# Fitting a minibinder to the surface of GalE-2

The chemical problem at this site on UDP-glucose 4-epimerase (GalE-2) from Archaeoglobaceae was to cover exposed methionines, leucine and aromatic rings while accommodating the charged and polar groups beside them. The starting binder was a 69-residue, three-helix protein. All structures and binding effects described here were computed predictions, and none was measured.

Target sequence: MAVLITGGAGFLGRFVAKHFDSPVILDLKEGKGGIFEFGSVTAWSDIAEVFRKHEIEGVIHAAAELSVKAEKSHVDAFRANVEGALNILEACRVFDVEKVVFTSSHSVYGPRSYPFTEFSYRDPTTFYGATKACSEILGTYYSYTYGIDFRAVRFPILVGPFRRGMGASVAFSSLIDDAFFNGTSVITLPEETKLPVLYVKDAAELVFRLYSIDRVSKPIFNVGGVVLSIKDIVEAVKKFIPFKPQFRIDDESRRIAQQWTLMTEMVEKAGIIDKYSRIEELDWEIRWKSAEEIVEDHLKTLAEVEE

Starting binder: GFTAEQMIDILNAFLEVVEESQLSEDAKEKIMKLIKAAIDYISKNGLDAKAQEKLDKVMEAPMKDYNFI

Predicted starting complex, target first:
């Protein structure tokens, strides 16, 4: 019996895979952490073939079209994120696979969601967030109707090596990669920009613990992060390697960053972020709690792969 | 859930965050006005549907285009 990880060659999925012994990895790009199966979650035949070929005990569904691309192509994002989730849930029903862990997002929250609990109103203001909200709803429908053990985590922005994409929040990860490979980075966010972030290895452990526990008190879990600024990360990088960042900030990026920083500081002051820094029933808490700890491990991880 | 008193304490903390932010003075004034209106309403009426509407307006500005990914 094996765990299937969709998106298992991706940013989060590759670290999740390390927690399992020979997981089946379904992805459009080759992954190294298990038994690789080429396929798309948008293609039923690809999914069905994997379920026929392997004895799947449970699924970690981490495949997704990320936020910047989702805003540019709603149809492609719907197919990847909503139909893909539907296909996985339906395959679990048809093949009698009883457990699905879904990687959700804080993007399901909006202005009417305050104070942002697992029971708060879903209020997405982005198309990406809307697709994640849809997938959560489908998952709970399959749970009520067919008894599939659907579990989800709503992640903040994840930081770590190999984060790809062009969204503004990717800068929190990509500047570290740029520093390692090039000694410089063109940073498009003001240095004072703050977000709650979670190190990718902390997120991967959370997914593993959520999958592994026999019973859960609720299907959907919120998780916080560590409030870090771009400046915190830049200064941490300089402590380990030579680095000369270059800032190129347009008016739109400055406006977005001011909004992000305001929201982050408001929820931090209200104690909301710290409330979700640990999940006792999963015996899980944030381990990488500072820019220095995150950057050190990030750089070490890049050095290991470079070899 | 929050009590009315707890929510007013949080909203007063939000005023401090907005005042100390790097937003323009016009933006600060607009957001602080919304927060103060919410505080005033809740102090008189408690946490009812209208209180929720005022809280929603407070959160709209910082959450516009907010992207958690």
């Amino acid at each position: 019996m094996a765990v299937l990880i969709t998106g298992g060659a991706g940013f989060l999925g590759r670290f999740v895979a390390k927690h399992f012994d020979s997981p089946v990895i379904l992805d459009l790009k080759e992954g190294k952490g298990g038994i690789f199966e080429f396929g798309s979650v948008t293609a039923w035949s690809d999914i069905a073939e994997v379920f026929r070929k392997h004895e799947i005990e449970g699924v970690i569904h981490a495949a997704a079209e990320l936020s910047v691309k989702a805003e540019k192509s709603h149809v492609d994002a719907f197919r990847a994120n909503v139909e893909g989730a539907l296909n996985i849930l339906e395959a679990c029903r048809v093949f009698d696979v009883e457990k699905v862990v879904f990687t959700s997002s804080h993007s399901v929250y909006g202005p009417r969601s305050y104070p942002f609990t697992e029971f708060s109103y879903r209020d997405p203001t982005t198309f990406y967030g809307a697709t994640k909200a849809c997938s959560e709803i489908l998952g709970t429908y399959y749970s009520y109707t067919y008894g599939i053990d659907f579990r989800a985590v709503r992640f903040p922005i994840l930081v770590g090596p190999f984060r790809r994409g062009m969204g503004a929040s990717v800068a929190f990860s990509s500047l570290i990669d740029d520093a390692f490979f090039n000694g410089t980075s063109v940073i498009t966010l003001p240095e004072e920009t703050k977000l709650p972030v979670l190190y990718v290895k902390d997120a991967a452990e959370l997914v593993f613990r959520l999958y592994s526990i026999d019973r859960v008190s609720k299907p959907i879990f919120n998780v916080g992060g560590v409030v870090l600024s771009i400046k915190d990360i830049v200064e941490a990088v300089k402590k380990f390697i030579p680095f000369k960042p270059q800032f190129r900030i347009d008016d739109e990026s400055r406006r977005i960053a001011q909004q992000w920083t305001l929201m982050t500081e408001m929820v931090e002051k209200a104690g909301i972020i710290d409330k979700y820094s640990r999940i006792e029933e999963l015996d899980w808490e944030i381990r990488w709690k500072s820019a220095e700890e995150i950057v050190e491990d990030h750089l070490k991880t890049l050095a290991e792969v470079e070899e | 859930g929050f009590t009315a008193e707890q929510m007013i304490d949080i909203l007063n903390a939000f005023l401090e965050v907005v005042e100390e932010s790097q937003l323009s003075e016009d933006a600060k004034e607009k957001i602080m006005k919304l927060i103060k209106a919410a505080i005033d309403y809740i102090s008189k009426n408690g946490l009812d549907a209208k209180a929720q509407e005022k809280l929603d307006k407070v959160m709209e500005a910082p959450m516009k285009d907010y992207n958690f990914i």

Below, residues numbered up to 69 belong to the binder, and those above 100 to the target. Each variant was made from the baseline, the best design up to that point.

## Variant 1

Phe2→Val, Ser21→Leu and Asp65→Met were predicted to weaken binding greatly. Phe2 had rested on the target's Pro115, Ser21 had no steady partner, and Asp65 had grazed Gln259 and Trp260. The variant could not be placed reliably, so loss of the ring against proline was only one possible explanation.

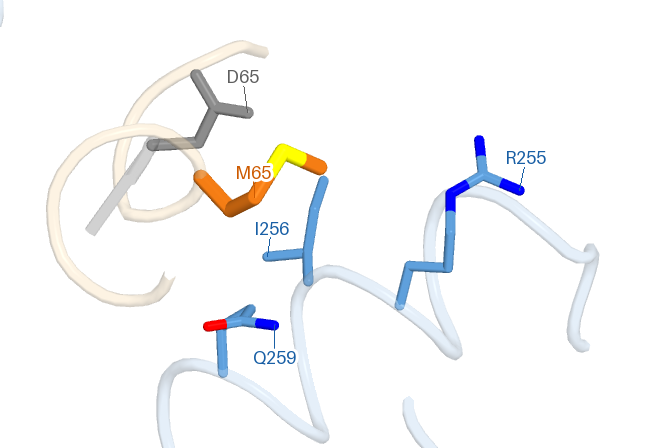
Asp65→Met near Arg255, Ile256 and Gln259, with the old side chain gray, the new one orange and target residues blue. Each close-up shows one of several predicted models, with close polar atoms joined by dashes; the text goes by what most predictions agree on, which may be fewer bonds.

## Variant 2

The calculation disfavored Glu60→Val, Pro62→Gln and Asp65→Trp, all in helix 3. Glu60 had contacted Pro111, and Pro62 had sat against Leu262 and Met263. No dependable pose emerged, though a polar amide at 62 may have suited those greasy neighbors poorly.

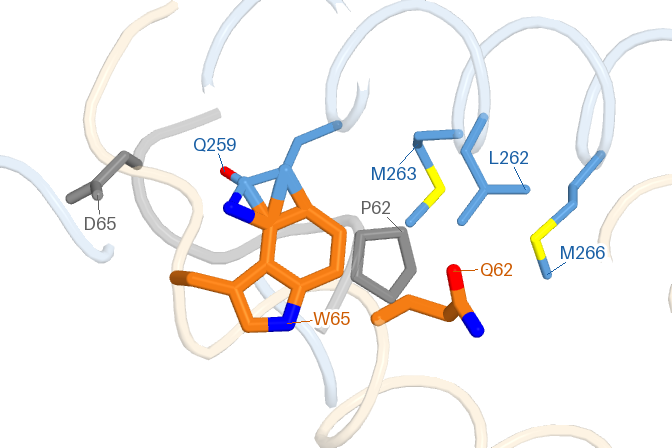
Pro62→Gln and Asp65→Trp beside target Gln259, Leu262, Met263 and Met266.

## Variant 3

Tyr66→Phe, Phe68→His and Ile69→Val left predicted binding about the same. In this terminal loop, Tyr66 had lain against Trp260 and Met263, whereas none of the new residues held a steady contact. The contacts did not explain why that loss was tolerated.

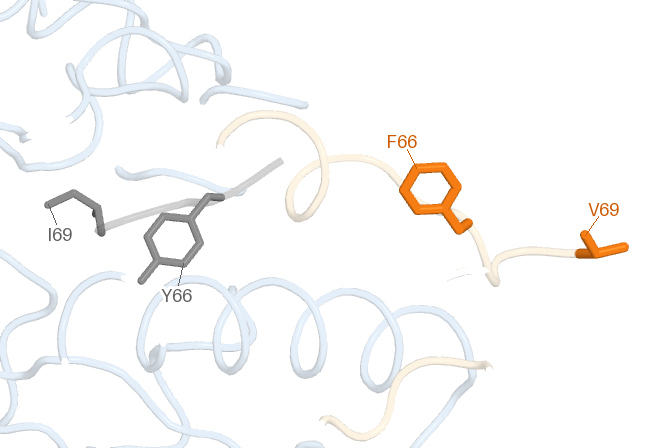
Tyr66→Phe and Ile69→Val, with the old binder overlaid on the new pose and no target residue near enough to draw.

## Variant 4

With Glu16→Gln and Ile69→Met, predicted binding was essentially unchanged. Position 16 lost a faint contact with Lys269, position 69 still only brushed Ser107, and Asp65 gained a salt bridge to Arg255. Both mutated sites appeared peripheral.

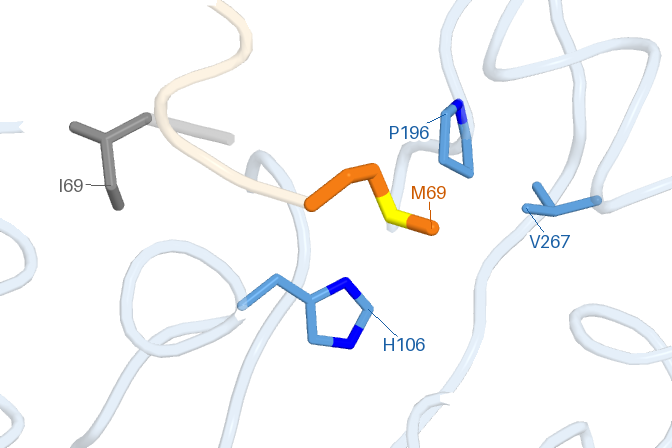
Ile69→Met with target His106, Pro196 and Val267, the old binder overlaid on the new pose.

## Variant 5

Val17→Gln with Tyr66→Ser made predicted binding much weaker. Val17, in helix 1, had nestled among Glu265, Met266 and Lys269, while Tyr66 had covered Trp260 and Met263. The new arrangement was uncertain, but both mutations plausibly removed useful nonpolar surface.

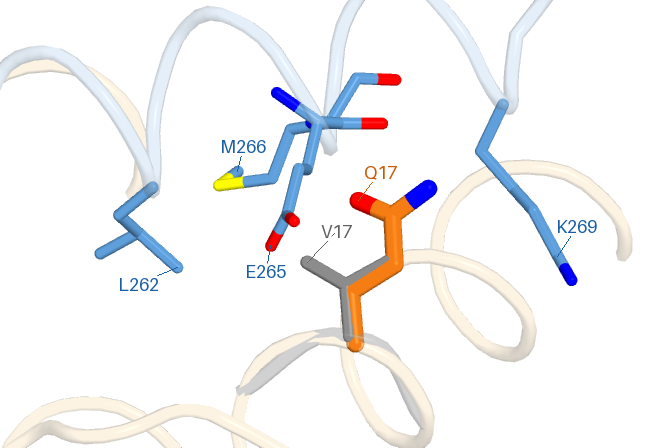
Val17→Gln, overlaid on the earlier pose, among target Leu262, Glu265, Met266 and Lys269.

## Variant 6

Glu16→Ile, Val17→Ile and Val18→Leu were disfavored by the calculation. Of these helix 1 residues, only Val17 had been firmly engaged; Glu16 had skimmed Lys269, and Val18 Leu262. The larger hydrophobes may have crowded the target helix, but there was no trustworthy pose to check.

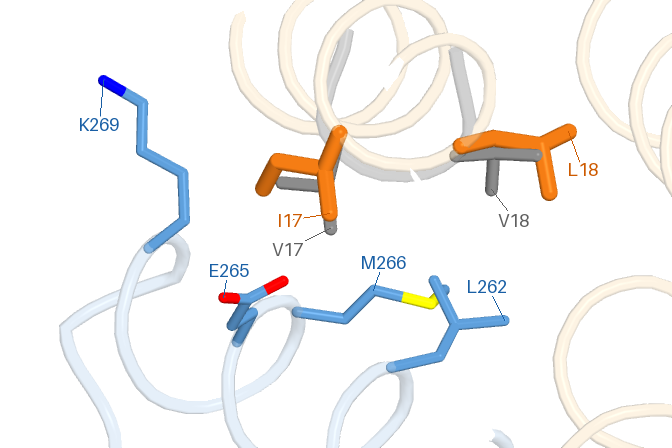
Val17→Ile and Val18→Leu facing target Leu262, Glu265, Met266 and Lys269.

## Variant 7

Phe14→Tyr, Leu23→Phe and Ala61→Glu were predicted to weaken binding. Phe14, in helix 1, had pressed against Met266 and Ala270, while the other two had little or no contact. Burying a hydroxyl there could have been costly, although the complex was too uncertain to tell.

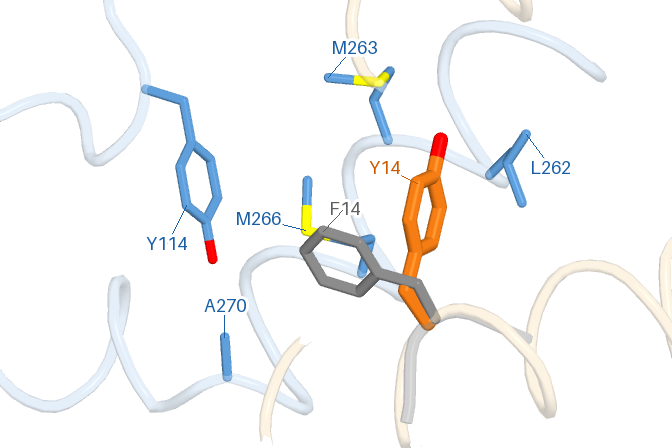
Phe14→Tyr among target Tyr114, Leu262, Met263, Met266 and Ala270.

## Variant 8

After Met59→Leu and Lys64→Tyr, predicted binding was weaker. Met59 had reached from helix 3 to Pro111, Tyr114, Phe116 and Met263, while Lys64 had only grazed Gln259. Branched leucine perhaps fitted that hollow less well, though the binder's placement was unresolved. The starting design remained the baseline.

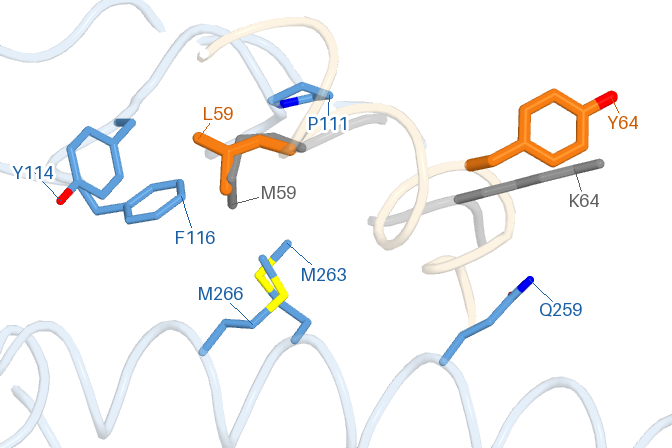
Met59→Leu and Lys64→Tyr with target Pro111, Tyr114, Phe116, Gln259 and Met263.

## Variant 9

Ala27→Leu and Pro62→Val were predicted to strengthen binding. Val62 kept proline's contacts with Leu262 and Met263 and added Met266. Position 27, in helix 2, went from no steady contact to brushing Gln259. Elsewhere, Leu23 settled onto Leu262 and Phe68 gained a backbone hydrogen bond to Ser107, while Met7 left Tyr114.

Valine probably covered the hydrophobic patch more fully, and it restored a backbone NH to helix 3, but the two mutations were not tested separately. Both entered the baseline.

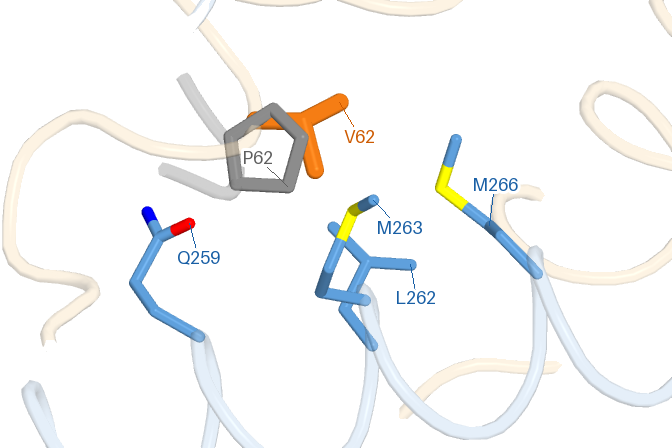
Pro62→Val beside target Gln259, Leu262, Met263 and Met266.

## Variant 10

Ser24→Pro, Asp56→Trp and Tyr66→Ile made no appreciable difference to predicted binding. Pro24 just reached Gln258, Trp56 kept aspartate's contact with Arg112 and added Tyr121, and Ile66 lay against Gln259 and Trp260. New backbone hydrogen bonds to Gln259 may have been offset by losses, including a Glu16 salt bridge to Lys269. The mutations were not kept.

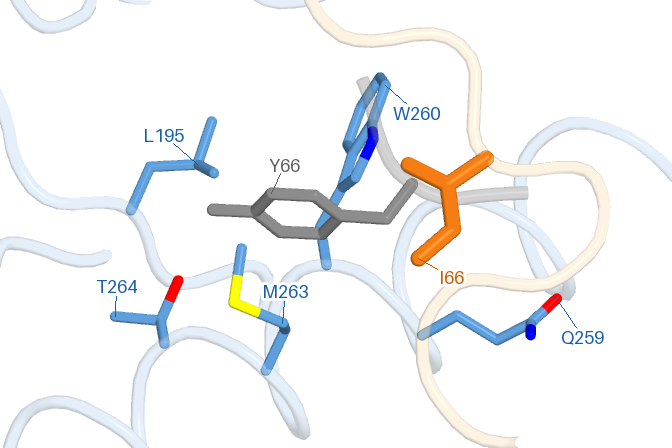
Tyr66→Ile near target Gln259, Trp260 and Met263.

## Variant 11

Val17→Arg with Asp56→Trp gave weaker predicted binding. Arg17 formed a salt bridge to Glu265 and touched Leu262, but gave up valine's contacts with Met266 and Lys269. Trp56 met Arg112 and Tyr121 and hydrogen-bonded to the Arg112 backbone. Since variant 10 had tolerated Trp56, arginine was the likelier liability, perhaps because an exposed ion pair repaid little of the lost packing.

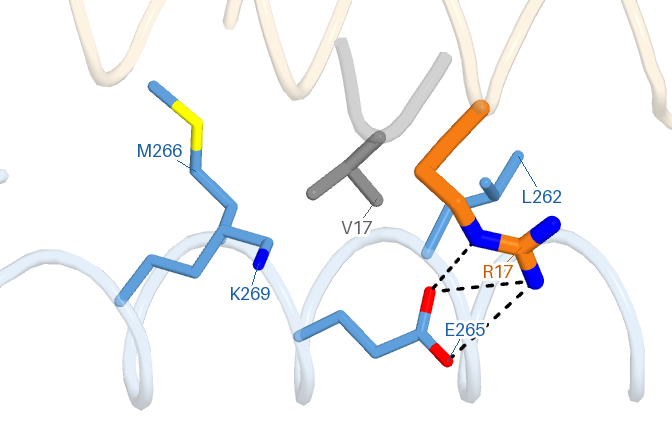
Val17→Arg facing target Leu262, Glu265, Met266 and Lys269.

## Variant 12

Phe2→Pro, Met59→Phe and Phe68→Lys made predicted binding much stronger. In the baseline, Met59 had touched Pro111, Tyr114 and Met263; Phe59 retained these and added Phe116 and Met266. Pro2 let go of Pro115 and Tyr276, and Lys68 exchanged His106 and Ser107 for glancing contacts with Glu252 and Ile256. Met7 returned to Tyr114, whose backbone gained a hydrogen bond with Gln52.

A rigid ring bridging the target's loop and helix was the most plausible source of the gain, though no variant isolated it. All three mutations were carried forward.

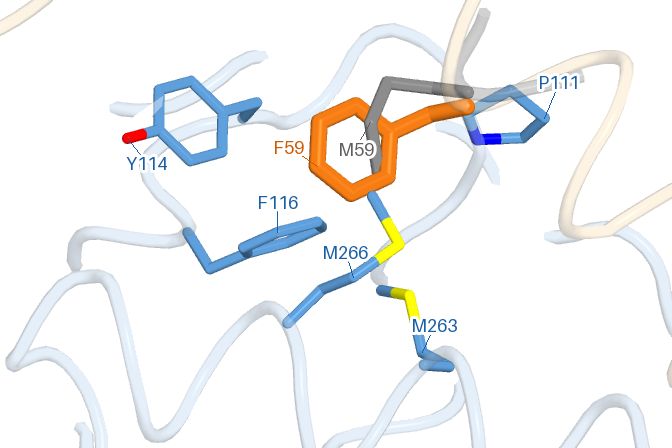
Met59→Phe among target Pro111, Tyr114, Phe116, Met263 and Met266.

## Variant 13

Val17→Arg and Asp56→Trp, repeated on the new baseline, were again disfavored by the calculation. Arg17 paired with Glu265 but lost Lys269, while Trp56 leaned on Pro111 and Arg112. Phe14 lost Ala270 and Phe59 lost Phe116, suggesting that the bulkier pair disturbed the central aromatic contacts.

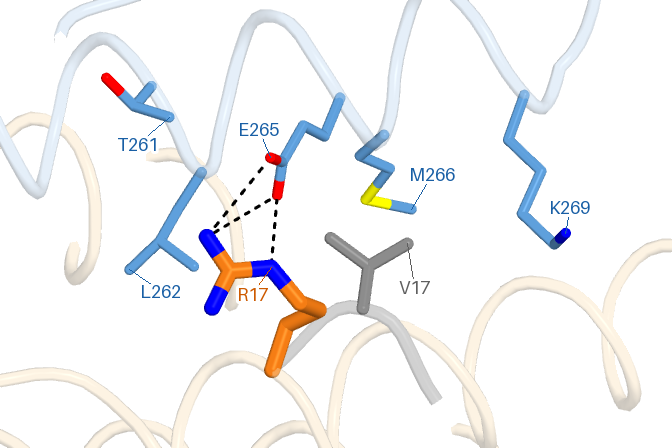
Val17→Arg with target Thr261, Leu262, Glu265, Met266 and Lys269.

## Variant 14

Phe14→Ile and Met63→Ile were predicted to weaken binding sharply. Ile14 held Met266 but no longer reached Ala270. In helix 3, Ile63 kept Pro111 and Met263 but traded Gly110 for Phe116. Ile10, Val18 and Gln22 also lost contacts, so the shorter, β-branched side chains may have altered how the whole binder sat.

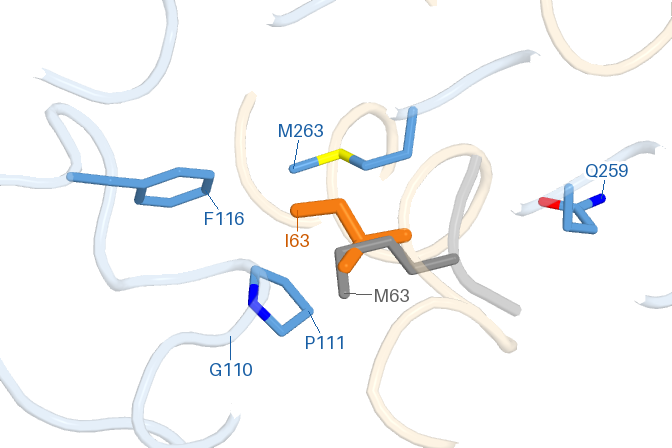
Met63→Ile beside target Gly110, Pro111, Phe116, Gln259 and Met263.

## Variant 15

With Phe14→Leu, Val17→Pro and Met63→Ser, predicted binding was far weaker. The original residues had together spanned the site from Gly110 to Ala270, and no credible complex was found without them. Proline likely distorted helix 1, while leucine and serine offered less surface to bury.

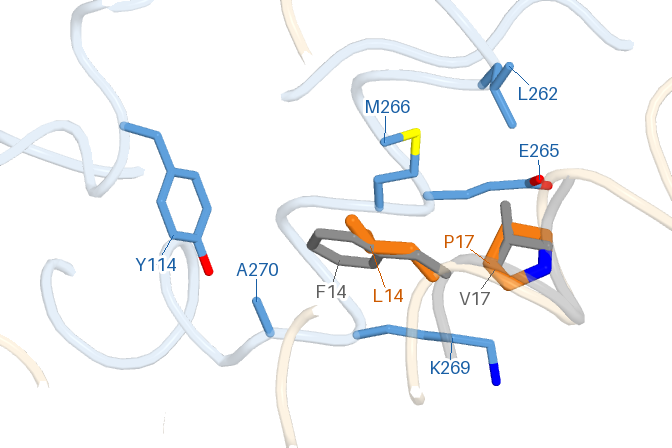
Val17→Pro and Phe14→Leu near target Tyr114, Glu265, Met266, Lys269 and Ala270.

## Variant 16

Gln22→Ala, Glu60→Arg and Asn67→Asp were strongly disfavored by the calculation. Loop residue 22 lost its backbone hydrogen bond and most of its contact with Gln258. Arg60 still touched Pro111 but brought positive charge close to Arg112. Asp67 preserved asparagine's interactions with Thr125 and Thr126, so the loosened loop and charge repulsion seemed the likelier causes.

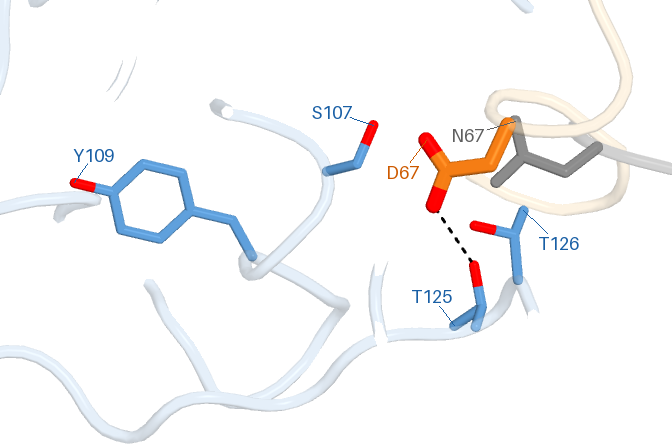
Asn67→Asp near target Ser107, Tyr109, Thr125 and Thr126.

## The resulting design and the target's preferences

Variant 12 was the best design, with far stronger predicted binding than the start. It carried Phe2→Pro, Ala27→Leu, Met59→Phe, Pro62→Val and Phe68→Lys.

Final binder: GPTAEQMIDILNAFLEVVEESQLSEDLKEKIMKLIKAAIDYISKNGLDAKAQEKLDKVFEAVMKDYNKI

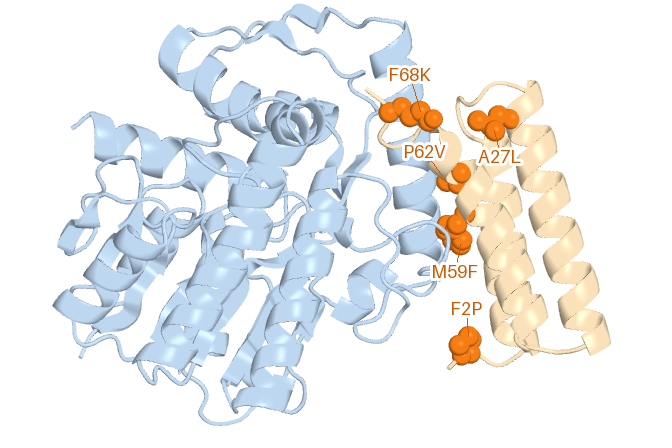
The final complex, with the target pale blue, the binder pale orange and side chains that differ from the start as orange spheres.

The predictions favored a closely fitted hydrophobic center. On binder helix 3, that meant an aromatic ring at 59 between the target's Pro111–Phe116 loop and its methionines, a compact nonpolar residue at 62 against Leu262, Met263 and Met266, and a long, flexible methionine at 63 reaching Gly110. On helix 1, it meant phenylalanine at 14 over Met266 and Ala270, with a small valine at 17.

At the rim, the favored design kept Gln22 against Gln258 and acidic residues at 56 and 60 near Arg112, while the tail tolerated several substitutions. Because mutations always came in groups, the cautions remain inferences: the predictions argued against polar or larger residues at 17, polar ones at 14, 62 or 63, branched aliphatic replacements at 14, 59 or 63, proline within helix 1, and positive charge beside the target's Arg112.